# A nanobody on the ycf27 regulator: residue by residue

Target, the probable transcriptional regulator ycf27 from Cyanobacteriota: MSKSSFLILIAEDDSRTRQALINSVSAAGYKVIPAVDGQAALERFNAAAGTIDLIILDVLMPRMDGLQVCQIIRETSDVPIIIATVLGSSADRVTGLEMGANDYIVKPFSTKELIARIRSILRRVPSPNASSADRDENEPSSSTCQSPGSQIIKIGQLTIDPVTRKAYRGSHQLRLTEIEFRLIELLANRPGHIFSRGEILQDLWGYDASSAADTKTVDVHISRLRIKLDDHTKDPEFIVTIRGRGYMFLVQK

Starting binder, a nanobody: QVQLVESGGGLVQAGGSLRLSCTASGRTSSILQVAWFRQAPGKERDRVSAIYRRSGYTWYHDSVKGRFTISRDNAKNTVYLQMNSLKPEDTAVYYCAALLRTAGGGYRRDYYWGQGTQVTVSS

Predicted structure:
Amino acid sequence: MSKSSFLILIAEDDSRTRQALINSVSAAGYKVIPAVDGQAALERFNAAAGTIDLIILDVLMPRMDGLQVCQIIRETSDVPIIIATVLGSSADRVTGLEMGANDYIVKPFSTKELIARIRSILRRVPSPNASSADRDENEPSSSTCQSPGSQIIKIGQLTIDPVTRKAYRGSHQLRLTEIEFRLIELLANRPGHIFSRGEILQDLWGYDASSAADTKTVDVHISRLRIKLDDHTKDPEFIVTIRGRGYMFLVQK
Amino acid sequence: QVQLVESGGGLVQAGGSLRLSCTASGRTSSILQVAWFRQAPGKERDRVSAIYRRSGYTWYHDSVKGRFTISRDNAKNTVYLQMNSLKPEDTAVYYCAALLRTAGGGYRRDYYWGQGTQVTVSS
């Protein structure tokens, strides 16, 4: 056990709920920083100086609600954020995703459901600070190749590297969230295929993410991805909407 | 490119006040946050305050909370740090730093640093 545990900030104003979350997440092997409201969450986020790996935010908190916290954090950070809400309206969930949350979970939720969400988001390459980029200028891995997801996808100026989980337009690295990366990876692996919103939900959220069955979630993430690709014009280069059917990655020549 | 110029440092008696200024020039639209750091002799640089460009949210380290105030003047591209009730422990070189959006769409969280200005608080 030479690795540090992931550090999770949990903002929840109800003391019993907050303690239960602390206990559950700690028992799963994570370190936890608690915050009693949105202001405390921002104070602790800033004090941690970039070491927080994931944030769980309750929506309803005094002084500064979880959506405001999410919006402020997103000014300088793409740290993963899960919104925890008792609010059942699809508008509140869409608003949280539009403010930059990575996922949401509806109360009440089980410990297993919460931990599964955390693990799904954190399964990226461990620690960006310890990335092998410092020493692996050309480290060929061995050979037994290849799931289909291991090959670099090059389409026009777009490059998608499933191993490093980085995407580029020309020489510029795109700043994609994990969901956005999975989305472009899914679409670009089958150019010309029309993915329905339901198909995208199933593929991206899997069994553990099935609580996010709202198809508007797909639309929000497609929209954010298009902006980052500079593809939000009426004549898109990469992703086109097929009205009434879903989304398609354009076949490139 | 962004350039940061600090001013306003100097010598002051304990209990006194100073106002530091950080004026940005160049590609200032790339600035996401401006922060003040300080470094005492033999110590690491510590962030003491920050202001977020878009929201205006301000953050303070506990050691300066209630005594220091960060503010901005967008017309002058200037961020201020008002330092009140100064203590000998506040003696340090103070740096303005900017967190910048990378030009290539990639993600880097390196601060761009100013030259620093000395603050000395005598007892």

Every structure and every binding outcome described here is the output of a model, not a laboratory measurement. Binder residues are numbered sequentially along the chain shown, not by an antibody scheme.

The site on the target combines two helical stretches with the loops that follow them. The first stretch supplies L42, E43, F45, N46 and A47, running into a loop from A49 to D53. The second supplies I72, R74, E75 and T76, followed by S77, D78, V79 and P80. The surface is mixed: greasy spots at L42 and I72, acidic side chains at E43, E75 and D78, and polar groups at N46 and T76.

The starting nanobody meets this surface largely through CDR2. Y52, R54, S55, Y57 and W59 all touch the helices, while framework residues R47 and K65 reach N46 and E43. CDR3 contributes L99, which packs against the target's T76, and G104, whose backbone hydrogen-bonds to the target's H172. Each mutant below is compared with the parent, meaning the best design so far.

## 1. W59L

The W59L mutant is predicted to bind the target far less well than the parent, which stays in place. W59 sits in CDR2. In the parent its side chain hydrogen-bonds to the backbone of the target's E43, and its rings pack on E43, N46 and A47. With leucine there, the model no longer settles on a reliable placement for the binder, so there are no new contacts to read. A likely reason is that leucine is smaller and has no polar group with which to replace the hydrogen bond.

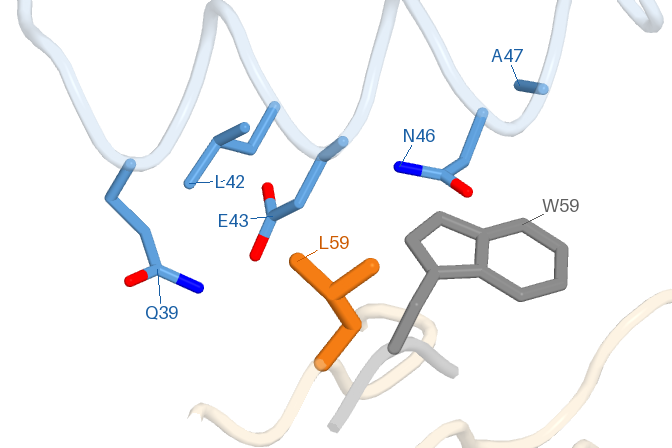
Close-up of W59L, with the old side chain gray, the new one orange and the target's Q39, L42, E43, N46 and A47 in blue. The close-ups each come from a single predicted structure, whose polar contacts are dashed; the text counts only contacts that most of the models share.

## 2. Y107A

Swapped into the parent, the Y107A mutation is predicted to improve binding to the target, and the mutant becomes the new parent. Y107 lies in CDR3, where it only grazes the target's T76 and R175. The alanine that replaces it makes no lasting contact at all. The tyrosine therefore has little to lose, but that explains only why the change is cheap. The contacts do not show where the gain comes from.

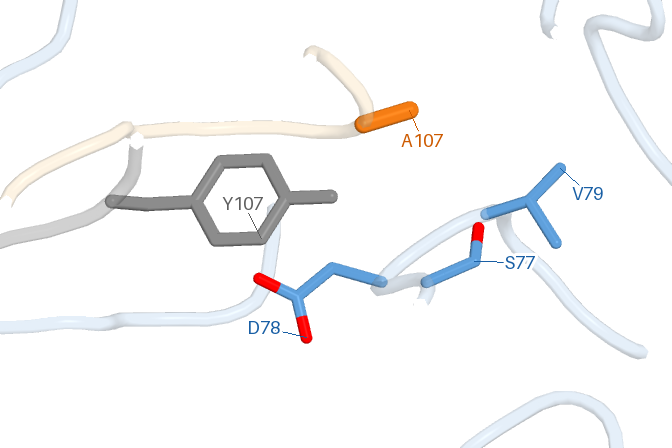
Close-up of Y107A, the old binder laid onto the new pose, with the target's S77, D78 and V79.

## 3. Y52F and R54Q

The expected outcome of Y52F with R54Q is a loss of binding to the target, so the parent stands. Both positions are in CDR2. Y52 hydrogen-bonds to the target's N46 and packs on N46, I72, E75 and T76; phenylalanine keeps all of that packing but loses the hydrogen bond. R54 packs on E75 and hydrogen-bonds to it through its own backbone, and glutamine does both as well. Elsewhere, the binder's R47 loses a hydrogen bond to N46, while the backbone of A107 gains one to the target's R175.

The missing hydroxyl at position 52 is a plausible cause, since phenylalanine cannot hydrogen-bond through its ring. Because the two mutations arrive together, though, this mutant alone cannot assign the blame.

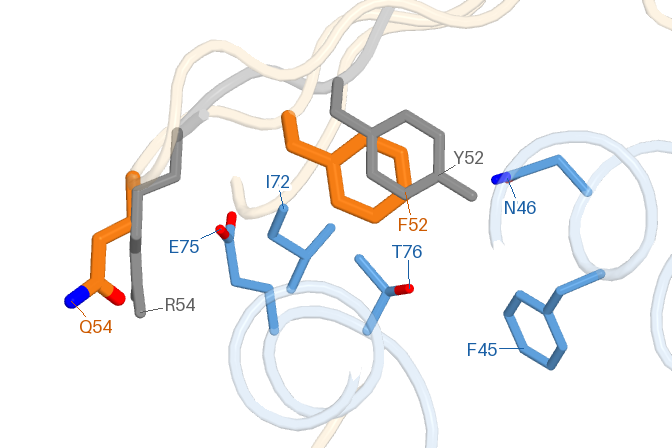
Close-up of Y52F and R54Q, with the target's F45, N46, I72, E75 and T76.

## 4. L99Y and A103K

The predicted binding outcome for L99Y with A103K, measured against the parent, is a loss, and the parent is kept. Both residues are in CDR3. L99 packs on the target's T76, and so does the tyrosine that replaces it. A103 has no steady partner on the target, and lysine there merely brushes H172. On paper almost nothing is given up, so the contacts do not explain the result, nor do they say which mutation is responsible.

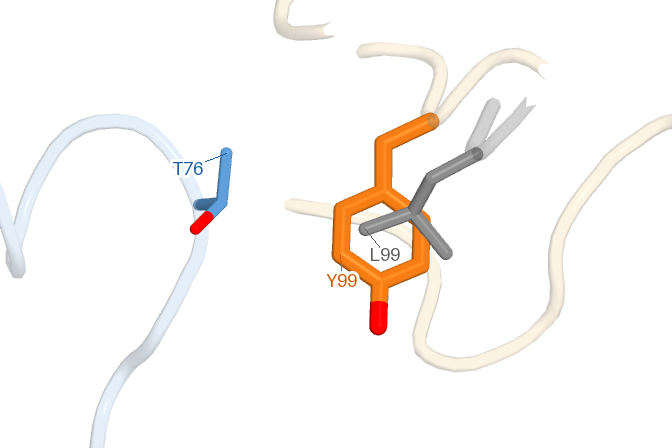
Close-up of L99Y, with the target's T76.

## 5. Y57V and A103T

Y57V with A103T: a much worse binder, by prediction, and the parent is unchanged. Y57, in CDR2, packs its ring on the target's L42 and I72, the greasy part of the site. A103, in CDR3, has no steady contact to lose. In the double mutant the model finds no dependable placement for either residue. Valine is also greasy but much smaller than tyrosine and not aromatic, so it probably covers L42 and I72 poorly. That points towards position 57, although the pair is never separated.

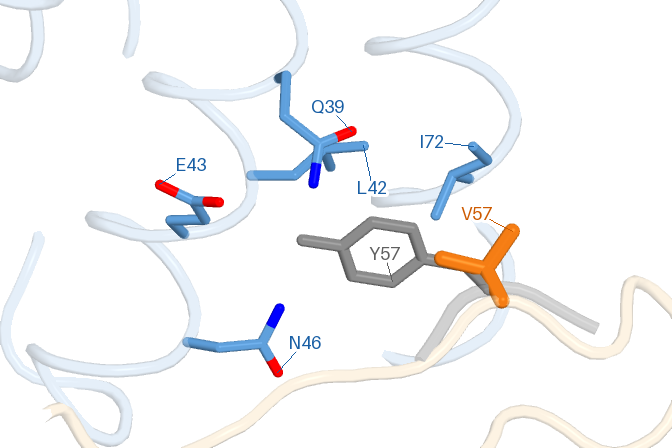
Close-up of Y57V, the variant laid onto the earlier design's pose, with the target's Q39, L42, E43, N46 and I72.

## 6. Q33E and A103V

The mutant carrying Q33E and A103V is predicted to outperform the parent, and it takes over as the new parent. Q33, in CDR1, grazes the target's N46 and T76; glutamate there grazes only T76. In CDR3, A103 has no steady contact, whereas V103 packs on the target's Q173. The whole pose also shifts: the binder's Y52 gains a hydrogen bond to T76 while giving up its packing on N46.

The larger side chain at position 103 may help by reaching a surface that alanine cannot. With two mutations and a moved pose, however, the source of the gain stays open.

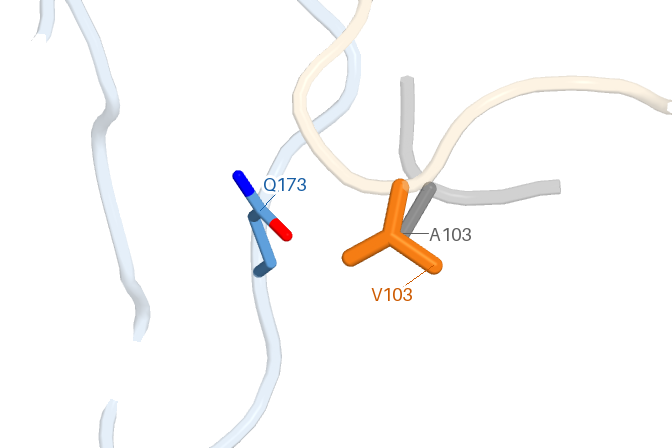
Close-up of A103V, with the target's Q173.

## 7. V103A and R108N

Swapped into the parent, V103A with R108N is predicted to leave binding to the target essentially unaltered, so the parent stays. V103 packs on the target's Q173, and the smaller alanine only skims H172 and Q173. R108, also in CDR3, has no steady contact on the target, and neither does asparagine. The valine's contact with Q173 therefore seems to be worth little, which weakens the case for A103V as the source of the previous gain. A small compensating effect from R108N cannot be excluded.

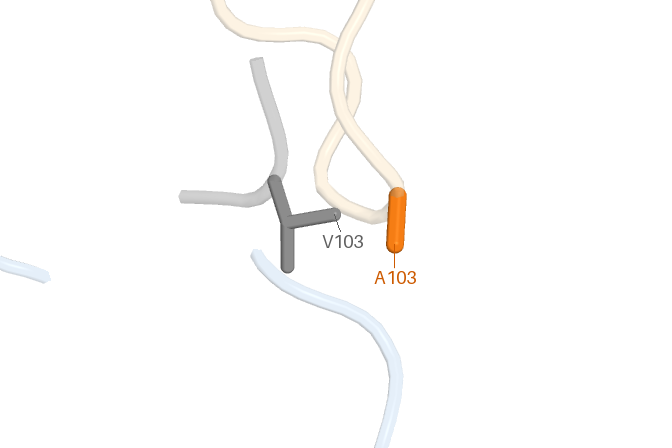
Close-up of V103A, the old binder laid onto the new pose, with no target residue close enough to be drawn.

## 8. S55I and L99I

The modelled outcome of S55I with L99I is a large loss of binding to the target, and the parent is retained. S55, in CDR2, makes two kinds of hydrogen bond to the target's E75, one of them from its own backbone. L99, in CDR3, packs on T76. With both replaced by isoleucine, the model gives no trustworthy placement. Isoleucine at 55 puts a bulky, greasy side chain beside a charged glutamate and cannot hydrogen-bond through it, which probably hurts. The L99I change is milder on paper, but its share of the loss is unknown.

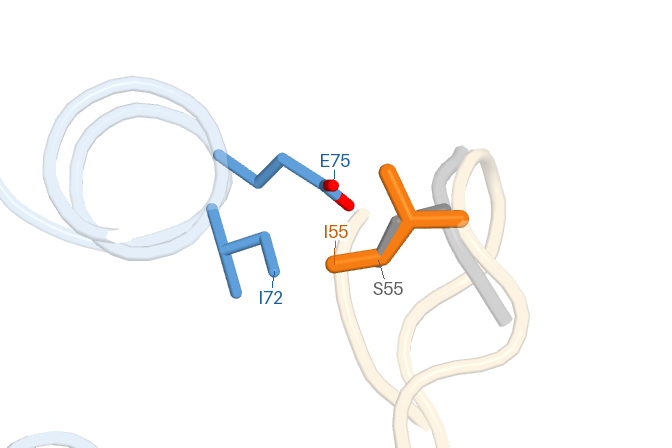
Close-up of S55I, the variant laid onto the earlier design's pose, with the target's I72 and E75.

## 9. W59F and R109I

The computed binding outcome for W59F with R109I, set against the parent, is a heavy loss, and the parent holds. F59 still packs on the target's N46 and A47, but the packing on E43 and the hydrogen bond to E43's backbone are gone. In CDR3, R109 grazes F45 and T76, while isoleucine finds no steady contact. The pose shifts as well.

Phenylalanine is aromatic but, like leucine at this position, cannot supply the hydrogen bond. That is a reasonable explanation for both mutants, with the caveat that R109I is present here too.

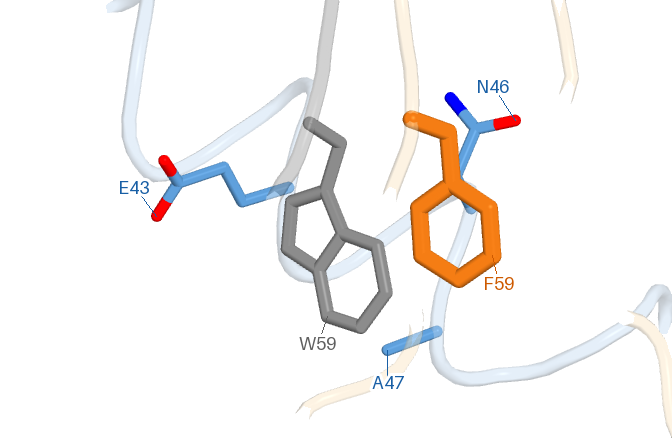
Close-up of W59F, with the target's E43, N46 and A47.

## 10. R54Q

R54Q: no real change in predicted binding, and the parent remains. Arginine and glutamine both pack on the target's E75, and at either residue the binder's backbone makes the hydrogen bond. That bond does not depend on the side chain's charge, which may be why losing the charge costs so little. The result also sheds light on the earlier pairing with Y52F: with R54Q neutral alone, suspicion shifts to Y52F, though the parent has changed in between.

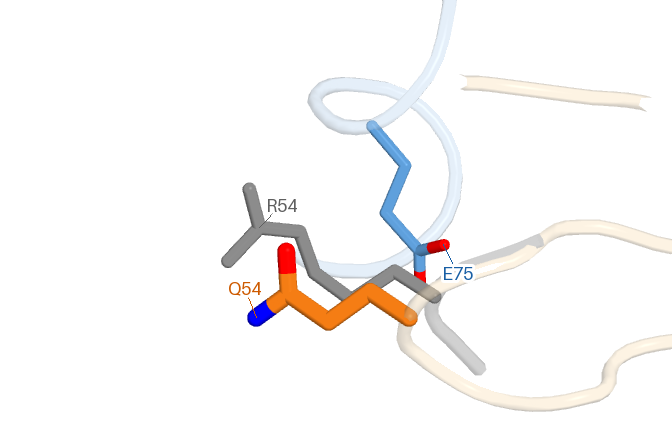
Close-up of R54Q, with the target's E75.

## 11. R54K and T102K

The mutant with R54K and T102K is predicted to outperform the parent, and it becomes the new parent. K54 repeats what R54 does, packing on the target's E75 with a backbone hydrogen bond. Position 102, in CDR3, changes far more. T102 only grazes R175, whereas the side chain of K102 hydrogen-bonds to the backbone of the target's R74 and packs on T76, S77 and D78.

The pose shifts, and CDR3 gains backbone-to-backbone hydrogen bonds: V103 with D78, G106 with I52 and A107 with G50. Lysine's length and positive charge suit a spot beside acidic D78, so T102K is the likelier contributor, but the two mutations are not tested apart.

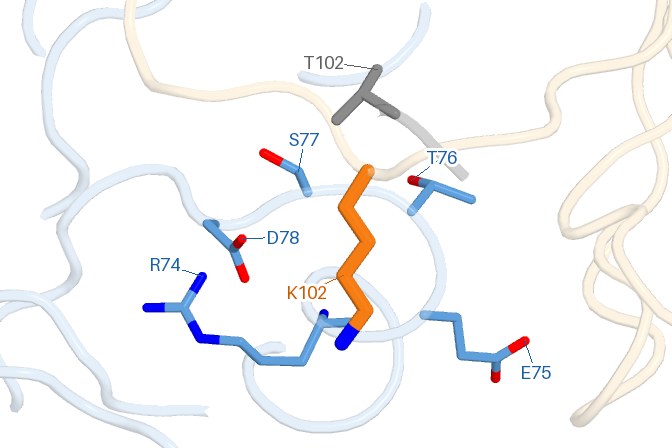
Close-up of T102K, the old binder laid onto the new pose, with the target's R74, E75, T76, S77 and D78.

## 12. R53P and R109K

Swapped into the parent, R53P with R109K is predicted to impair binding to the target severely, so the parent stays. R53, in CDR2, brushes the target's E75. R109, in CDR3, hydrogen-bonds to T76 in this parent. Once both are changed, the model offers no reliable placement. Proline removes a positive charge near acidic E75, which may contribute, while lysine at 109 keeps its charge. The pair leaves the cause unresolved.

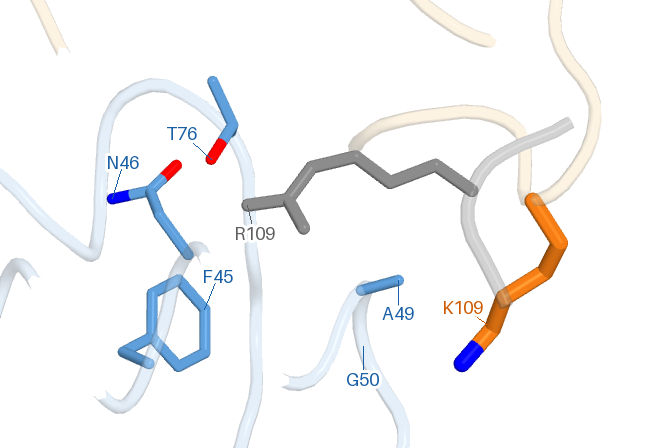
Close-up of R109K, the variant laid onto the earlier design's pose, with the target's F45, N46, A49, G50 and T76.

## 13. L32I

The expected outcome of L32I is a loss of binding to the target, and the parent is kept. L32, in CDR1, grazes the target's E75 and T76, and isoleucine actually packs on T76. But the pose shifts, and K102 loses its hydrogen bond to the backbone of R74 along with its packing on T76 and S77. The small local gain probably does not repay what CDR3 gives up.

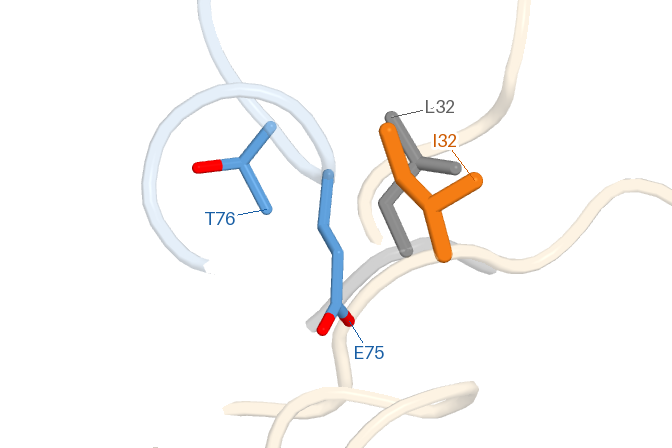
Close-up of L32I, with the target's E75 and T76.

## 14. G104R and G106H

The predicted binding outcome for G104R with G106H, relative to the parent, is a wash, and the parent carries on. Both glycines are in CDR3. G104 grazes the target's G50 and V79; arginine there comes close to R175, a like charge. G106 shares a backbone-to-backbone hydrogen bond with I52, while H106 instead hydrogen-bonds to D53 and packs on D53 and V125. K102 loses its packing on S77, and A107 its backbone bond with G50. The new contacts and the losses plausibly cancel.

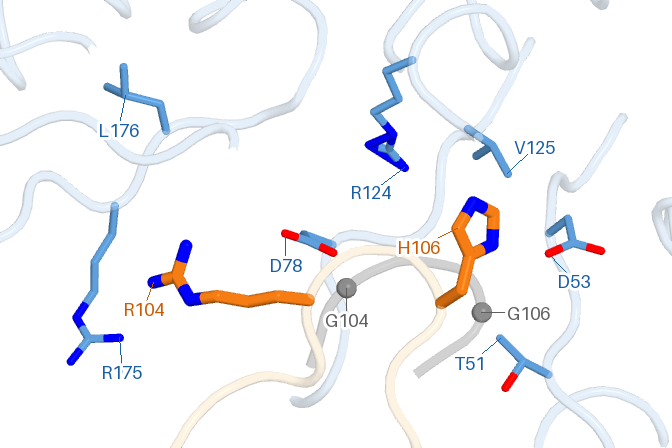
Close-up of G106H and G104R, the old binder laid onto the new pose, with the target's T51, D53, D78, R124, V125, R175 and L176.

## 15. Y52K

Y52K: a far worse binder, by prediction, so the parent is not replaced. Y52 hydrogen-bonds to the target's N46 and T76 and packs on I72, E75 and T76. Lysine keeps the packing and the bond to T76 but loses the one to N46. The pose shifts, and K102 again gives up R74's backbone, T76 and S77. Losing the N46 hydrogen bond is common to this mutant and the one carrying Y52F, so it is a fair suspect in both.

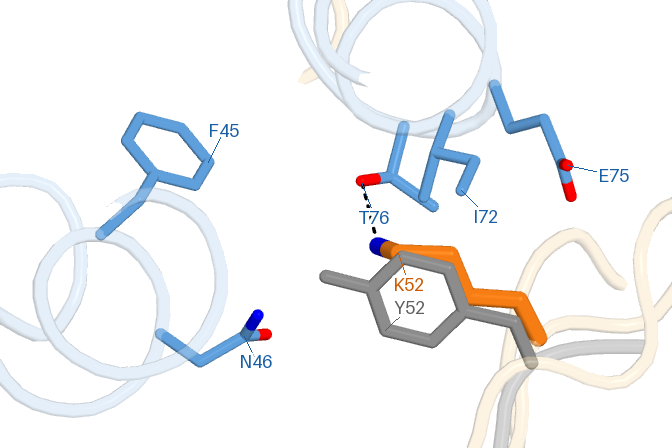
Close-up of Y52K, with the target's F45, N46, I72, E75 and T76.

## The best design

The overall best is the parent set by R54K with T102K. It differs from the starting nanobody by Q33E, R54K, T102K, A103V and Y107A, and its predicted improvement over that start is large.

Final binder: QVQLVESGGGLVQAGGSLRLSCTASGRTSSILEVAWFRQAPGKERDRVSAIYRKSGYTWYHDSVKGRFTISRDNAKNTVYLQMNSLKPEDTAVYYCAALLRKVGGGARRDYYWGQGTQVTVSS

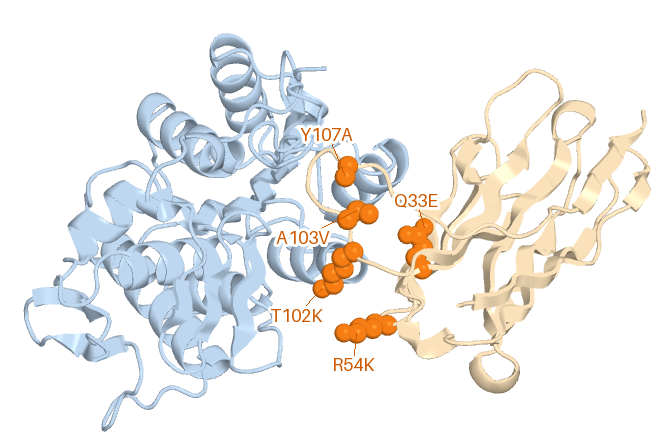
The whole final complex, with the target pale blue, the binder pale orange and the side chains that differ from the start shown as orange spheres.

## What this target wants from a binder

The predictions favor a CDR2 that lies across the two helices. Position 59 should stay tryptophan, able to pack and to hydrogen-bond to E43's backbone; leucine fails alone, and phenylalanine fails alongside R109I. Position 52 favors tyrosine, which combines packing with a hydrogen bond to N46. At 57, a large aromatic over L42 and I72 looks preferable to valine, and at 55 a small polar serine facing E75 looks preferable to isoleucine, though both of those losses come from double mutants. Position 54 is forgiving: glutamine is neutral there, and lysine sits in the best design.

In CDR3, a long, positively charged side chain at 102 is the most promising addition, reaching R74's backbone and the surface around D78. Alanine beats tyrosine at 107, for reasons the contacts do not reveal. Leucine at 99 is best left alone, since both replacements come with losses, though never by themselves. Position 103 tolerates alanine or valine, and the value of glutamate at 33 remains unsettled.

The things to avoid are greasy replacements where the target offers hydrogen-bonding partners, and changes that dislodge K102, as L32I and Y52K both do. R47 and K65 also contact N46 and E43, but no mutant tests them, so keeping them is merely prudent.